Engineer: The target is immunity protein 53 of a polymorphic toxin system from Streptosporangiaceae.

Target sequence: MPVPPKQLKSLVEDEVDSHAYKHWPQLGEVTVRWRGSYGYLTGHWDDDEDDTGFPLARIEYLGSPEMWTFAIYQPSSDSYQESVLLNGRPVGTPNEALDCACTIHLAQTDDHTR

Starting nanobody, numbered sequentially: QVQLQESGGGLVQAGGSLRLSCTASGRTRRIYTRGWFRQAPGKDREFVAAIRWRDGSTDNAGSVKGRFTISRDNAKNTVYLQMNSLKPEDTAVYYCAAAHEILPRSASLYDYWGQGTQVTVSS

Analyst: All structures and outcomes here are computed, and none is confirmed by experiment.

Engineer: The first round combines Arg29Phe in the binder's CDR1 with Arg52Lys and Arg54Thr in CDR2. Arg29 forms salt bridges with target Glu29 and Asp47, Arg52 with Asp14, and Arg54 with Glu13 and Asp14. Is this a better binder?

Analyst: No, they're predicted to be on par, so the start remains the incumbent. Phe29 rests against target Glu29, Lys52 keeps the Asp14 bridge, and Thr54 hydrogen-bonds to Asp14. These arginines appear replaceable as a group.

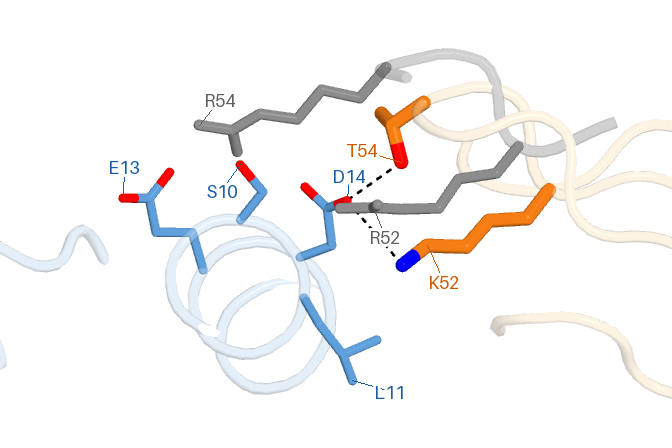
Arg52Lys and Arg54Thr near target Ser10, Glu13 and Asp14, with old side chains gray, new ones orange and target residues blue. Each close-up shows one of several predicted models, with close polar atoms joined by dashes; the text follows the consensus of the predictions, so the two can differ.

Engineer: In CDR3, His100 hydrogen-bonds to target Tyr21 and lies against it, while its backbone bonds to Ser18. What happens with His100Phe?

Analyst: Predicted binding drops sharply, and no reliable pose emerges. Phenylalanine keeps a ring but lacks histidine's nitrogens, so the Tyr21 hydrogen bond probably matters.

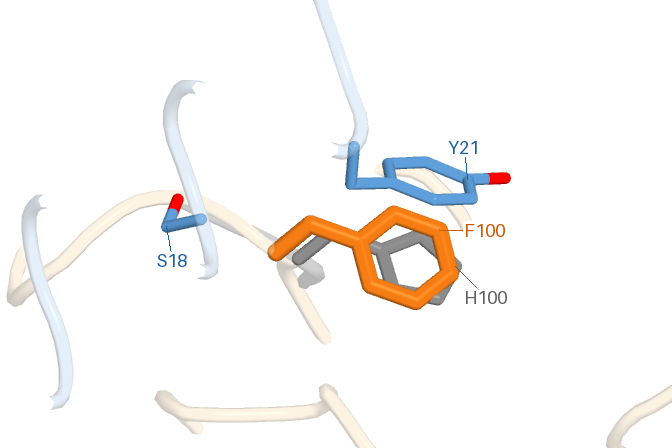
His100Phe beside target Ser18 and Tyr21.

Engineer: Arg30 in CDR1 pairs with target Asp17, leans on Tyr21 and hydrogen-bonds to the backbones of Asp17, Leu27 and Gly28. Does Arg30Tyr outperform the incumbent?

Analyst: No, it underperforms badly in the predictions and cannot be placed with confidence. Tyrosine likely cannot substitute for a charged group donating several hydrogen bonds.

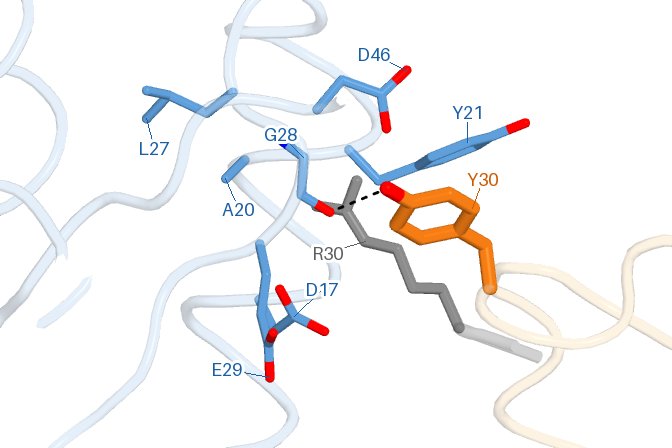
Arg30Tyr among target Asp17, Tyr21, Leu27 and Gly28.

Engineer: What is the expected effect of Arg29Pro, replacing the arginine that bridges to target Glu29 and Asp47?

Analyst: Essentially none, and the incumbent stays. Pro29 makes no lasting contact, while binder Arg54 gains one with target Ser10. Those bridges seem to contribute little.

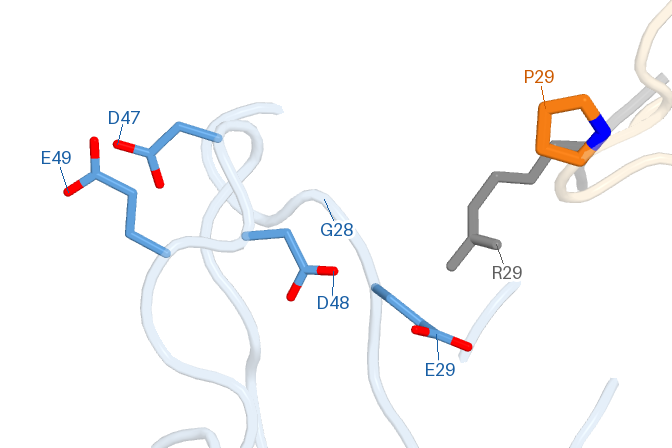
Arg29Pro near target Gly28, Glu29 and Asp47.

Engineer: Arg30Lys keeps the positive charge where arginine holds target Asp17 and the nearby backbone. Is that a better binder?

Analyst: No, it's predicted to be poorer, with an uncertain pose. The loss is milder than with tyrosine, suggesting that charge helps but arginine's branched tip matters too.

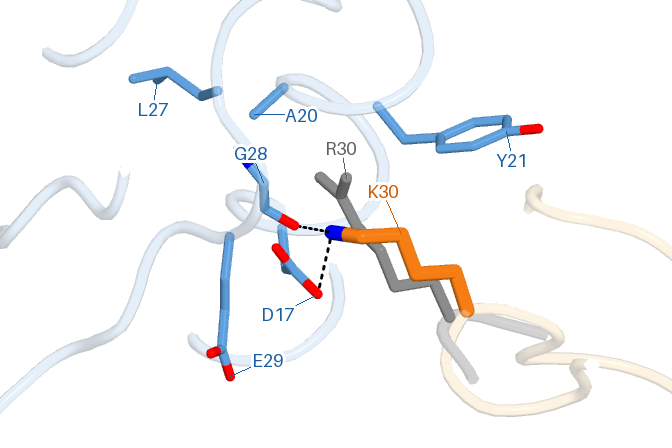
Arg30Lys with target Asp17, Tyr21, Leu27 and Gly28.

Engineer: Tyr32 in CDR1 sits against target Asp14, Asp17 and Ser18, hydrogen-bonding to Asp17. What does Tyr32Phe do?

Analyst: Predicted binding increases, making this the incumbent. Phe32 covers the same helical patch without the hydrogen bond, and binder Arg29 loses its bridge to target Glu29. Perhaps the hydroxyl's bond does not repay the cost of shedding water.

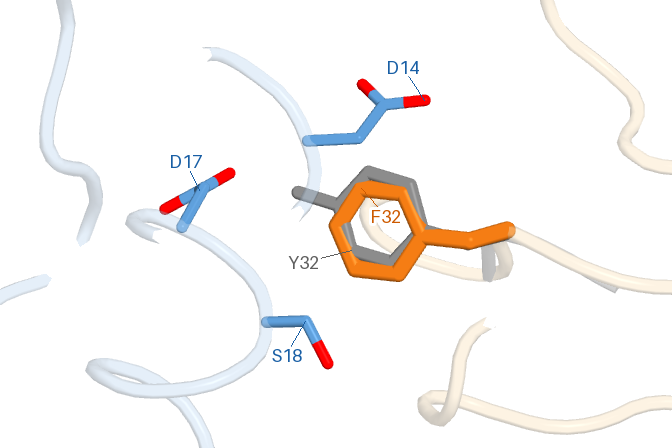
Tyr32Phe against target Asp14, Asp17 and Ser18.

Engineer: Arg29 now bonds to target Gly28's backbone, Phe32 covers that patch, and Arg54 engages target Ser10, Glu13 and Asp14. Does combining Arg29Phe, Phe32Trp and Arg54Asp outperform the incumbent?

Analyst: No, it's predicted to fall far short, with no dependable pose. Tryptophan may crowd the helix, and aspartate may repel its acidic residues, but their effects cannot be separated.

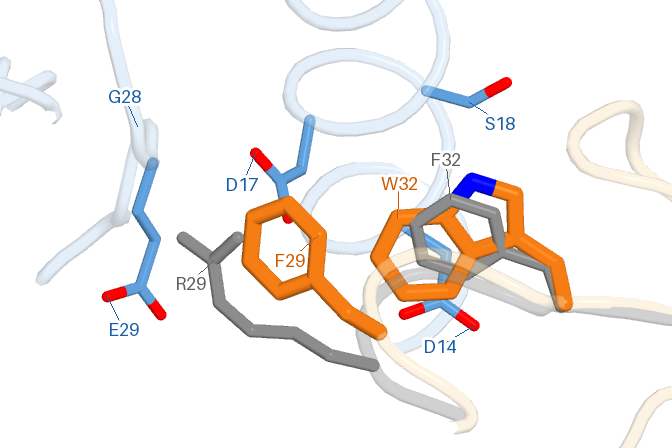
Arg29Phe and Phe32Trp laid onto the incumbent's pose, near target Asp14, Asp17, Ser18 and Gly28.

Engineer: What should I expect from Phe32Arg, Arg52Asn and Ile102Ser? Phe32 touches target Asp14, Asp17 and Ser18; Arg52 touches Ser10, Leu11 and Asp14; and CDR3's Ile102 touches Asp14, Glu15 and Ser18.

Analyst: They're expected to diminish binding greatly. No convincing pose remains, possibly because nonpolar packing and a salt bridge disappear together along one helix.

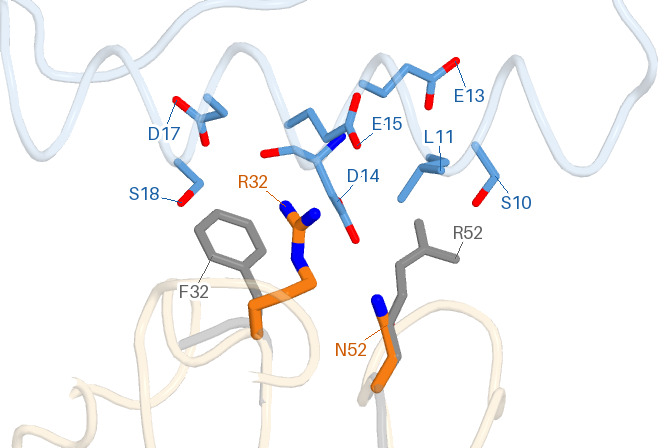
Phe32Arg and Arg52Asn laid onto the incumbent's pose, near target Ser10, Asp14, Asp17 and Ser18.

Engineer: Glu101 in CDR3 forms a salt bridge with target Lys22. Does Glu101Asp make a better binder?

Analyst: Yes, it's predicted to be better and becomes the incumbent. The shorter Asp101 only grazes target Ser18 and Lys22, so the contacts don't explain the gain.

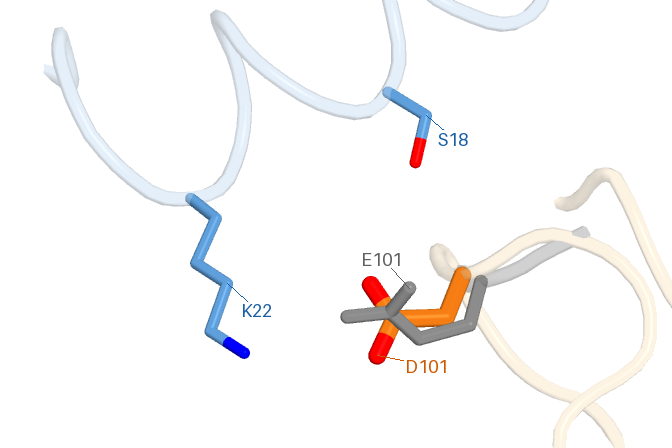
Glu101Asp beside target Ser18 and Lys22.

Engineer: Ala99 in CDR3 has no consistent target contact. What happens with Ala99Ser?

Analyst: Predicted binding stays put, as does the incumbent. Ser99 also finds no steady partner, which may be why. Binder Arg52 loses its packing against target Leu11 and Asp14 without evident cost.

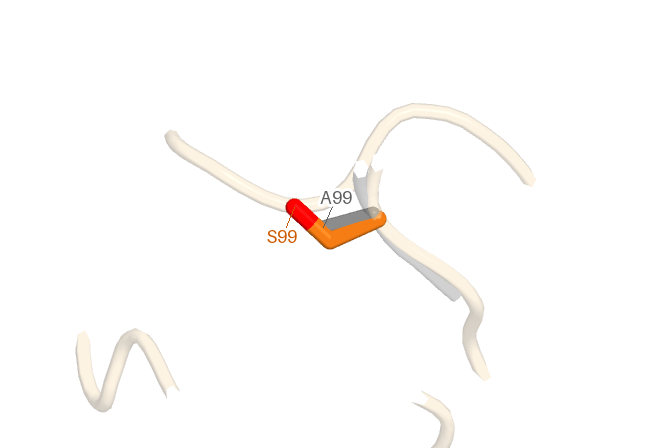
Ala99Ser, with no target residue close enough to draw.

Engineer: Take Phe32Tyr, Arg52Asn and His100Arg together. Phe32 and Arg52 both meet target Asp14 and its neighbors, while His100 holds Ser18 and Tyr21. Does this outperform the incumbent?

Analyst: No, modelled binding is far weaker and the pose is unresolved. This reverses the favorable Tyr32Phe and replaces an apparently sensitive histidine, though each replacement's share is unknown.

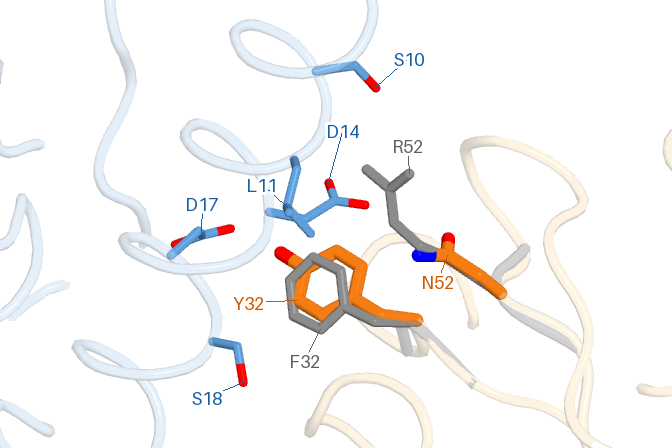
Arg52Asn and Phe32Tyr laid onto the incumbent's pose, near target Ser10, Asp14, Asp17 and Ser18.

Engineer: What is expected from Arg30Ser, given that arginine's hold on target Asp17, Tyr21, Leu27 and Gly28?

Analyst: Much weaker predicted binding, without a trustworthy pose. Serine can hydrogen-bond, but it is uncharged and probably too short to span those partners.

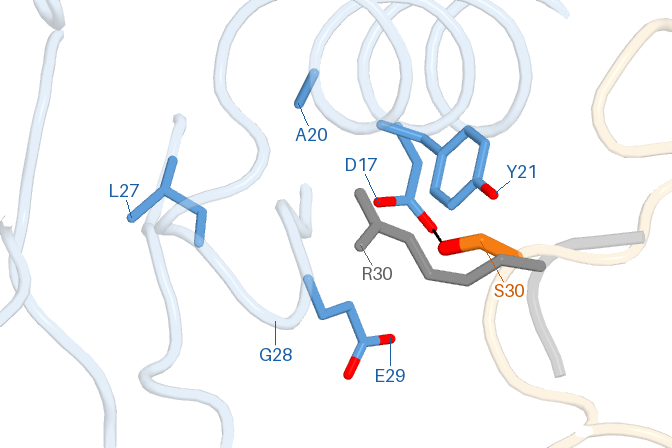
Arg30Ser among target Asp17, Tyr21, Leu27 and Gly28.

Engineer: Asp101Gly removes a side chain that only brushes target Ser18 and Lys22. Is it a better binder?

Analyst: No, they're computed to be on par, so Asp101 stays. Gly101 just skims target Ser18, suggesting that an acid here is optional.

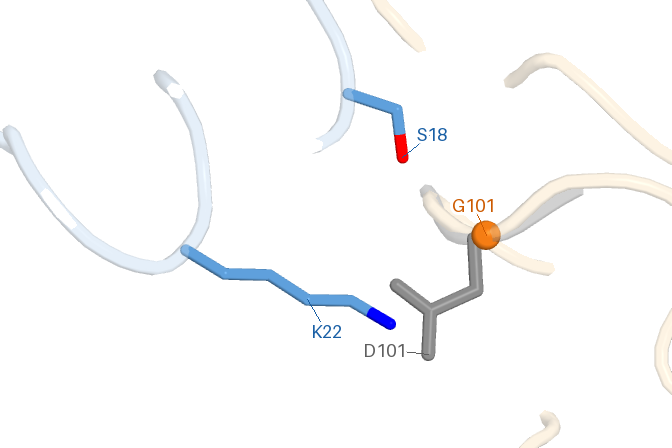
Asp101Gly near target Ser18 and Lys22.

Engineer: Arg30 lies against target Asp17 and Tyr21 besides making its polar bonds. What happens with the hydrophobic replacement Arg30Leu?

Analyst: Predicted binding decreases steeply, and the placement becomes unreliable. Leucine could offer packing, but that presumably cannot replace the salt bridge and backbone bonds.

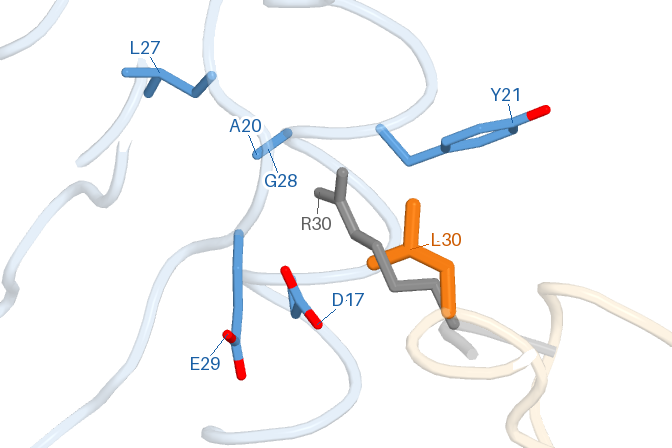
Arg30Leu with target Asp17, Tyr21, Leu27 and Gly28.

Engineer: Next are Arg54Ser, Ile102Leu and Leu109Glu. Arg54 bridges to target Glu13 and Asp14; Ile102 touches Asp14, Glu15 and Ser18; and CDR3's Leu109 scarcely reaches Lys22. Does this variant outperform the incumbent?

Analyst: Yes, it's predicted to, and all three carry forward. Ser54 hydrogen-bonds to target Asp14, Leu102 rests on Asp14 and Glu15, and Glu109 has no stable contact. Binder Arg52 loses a hydrogen bond to target Ser10 and its packing on Asp14. The contacts offer no clear explanation, and no single replacement earns the credit.

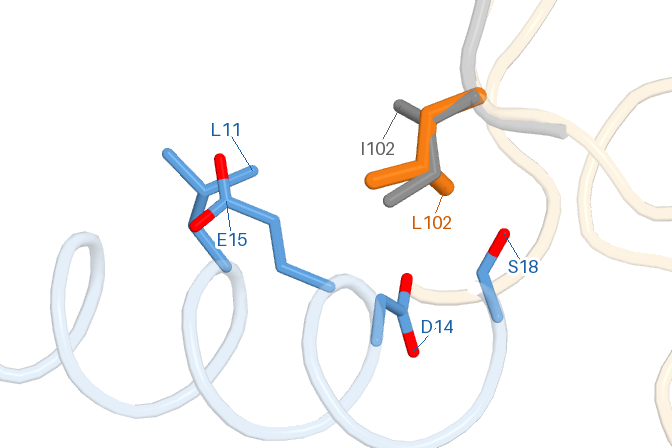
Ile102Leu beside target Leu11, Asp14, Glu15 and Ser18.

Engineer: In this incumbent, Arg30 still engages target Asp17, Tyr21, Leu27 and Gly28. What is the expected effect of Arg30Tyr now?

Analyst: It's again expected to diminish binding greatly, leaving no credible pose. The accumulated replacements apparently don't relieve the dependence on arginine's bonds.

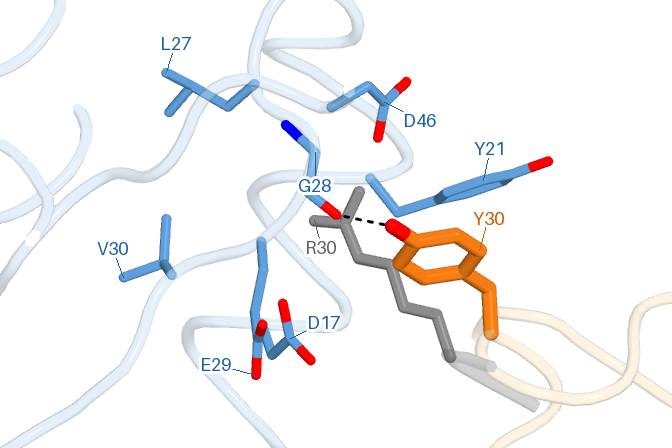
Arg30Tyr near target Asp17, Tyr21, Leu27 and Gly28.

Engineer: Consider Arg29Phe, Ser54Phe and Asp55Gly. Arg29 bonds to target Gly28's backbone and pairs with Asp46, Ser54 bonds to Asp14, and CDR2's Asp55 grazes Ser10. Is this a better binder?

Analyst: No, it's predicted to be far poorer. Phe29 lies against target Glu29 and Asp47, Phe54 against Asp14, and Gly55 brushes Ser10 and Asp14. Trading polar bonds for rings beside acids may be costly, and glycine may loosen the loop. Arg29Phe also appears in the neutral first round, so the cause remains uncertain.

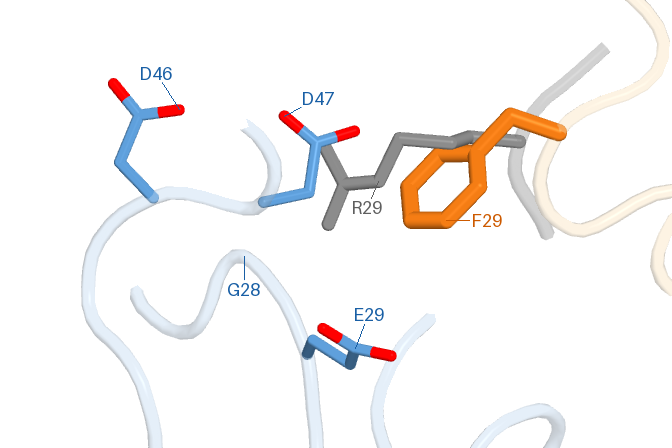
Arg29Phe near target Gly28, Glu29, Asp46 and Asp47.

Engineer: Which design is best overall?

Analyst: The incumbent carrying Tyr32Phe, Arg54Ser, Glu101Asp, Ile102Leu and Leu109Glu. It is predicted to bind far better than the start, with a confidently modelled interface.

Final sequence: QVQLQESGGGLVQAGGSLRLSCTASGRTRRIFTRGWFRQAPGKDREFVAAIRWSDGSTDNAGSVKGRFTISRDNAKNTVYLQMNSLKPEDTAVYYCAAAHDLLPRSASEYDYWGQGTQVTVSS

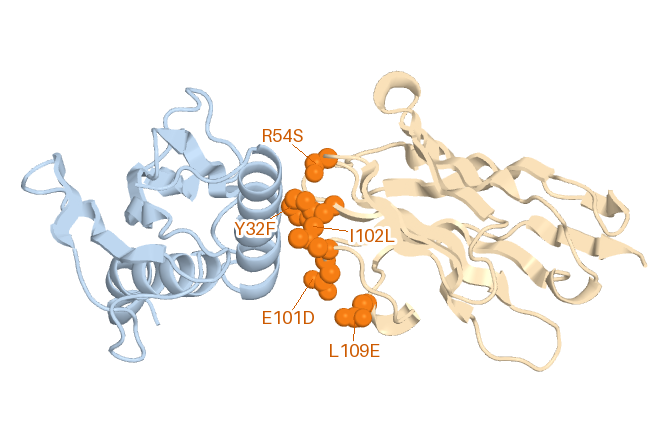
The final complex, with the target pale blue, the binder pale orange and side chains differing from the start as orange spheres.

Engineer: What does this target want from a binder?

Analyst: The predictions most clearly favor arginine at binder position 30, linking target Asp17 with the Leu27 and Gly28 backbone; even lysine falls short. They also favor His100 against target Tyr21, and phenylalanine over tyrosine at 32 on the helix.

Around target Asp14, the best design places a positive Arg52, a small polar Ser54 and an aliphatic Leu102, though those positions change only in combinations. Binder position 101 favors aspartate or glycine over glutamate, even though Asp101 bridges to target Lys22 in the final model. Position 29 tolerates proline, and 99 serine.

The predictions argue against replacing Arg30 or His100 and, more tentatively, against tryptophan or arginine at 32, asparagine at 52, aspartate or phenylalanine at 54, and serine at 102.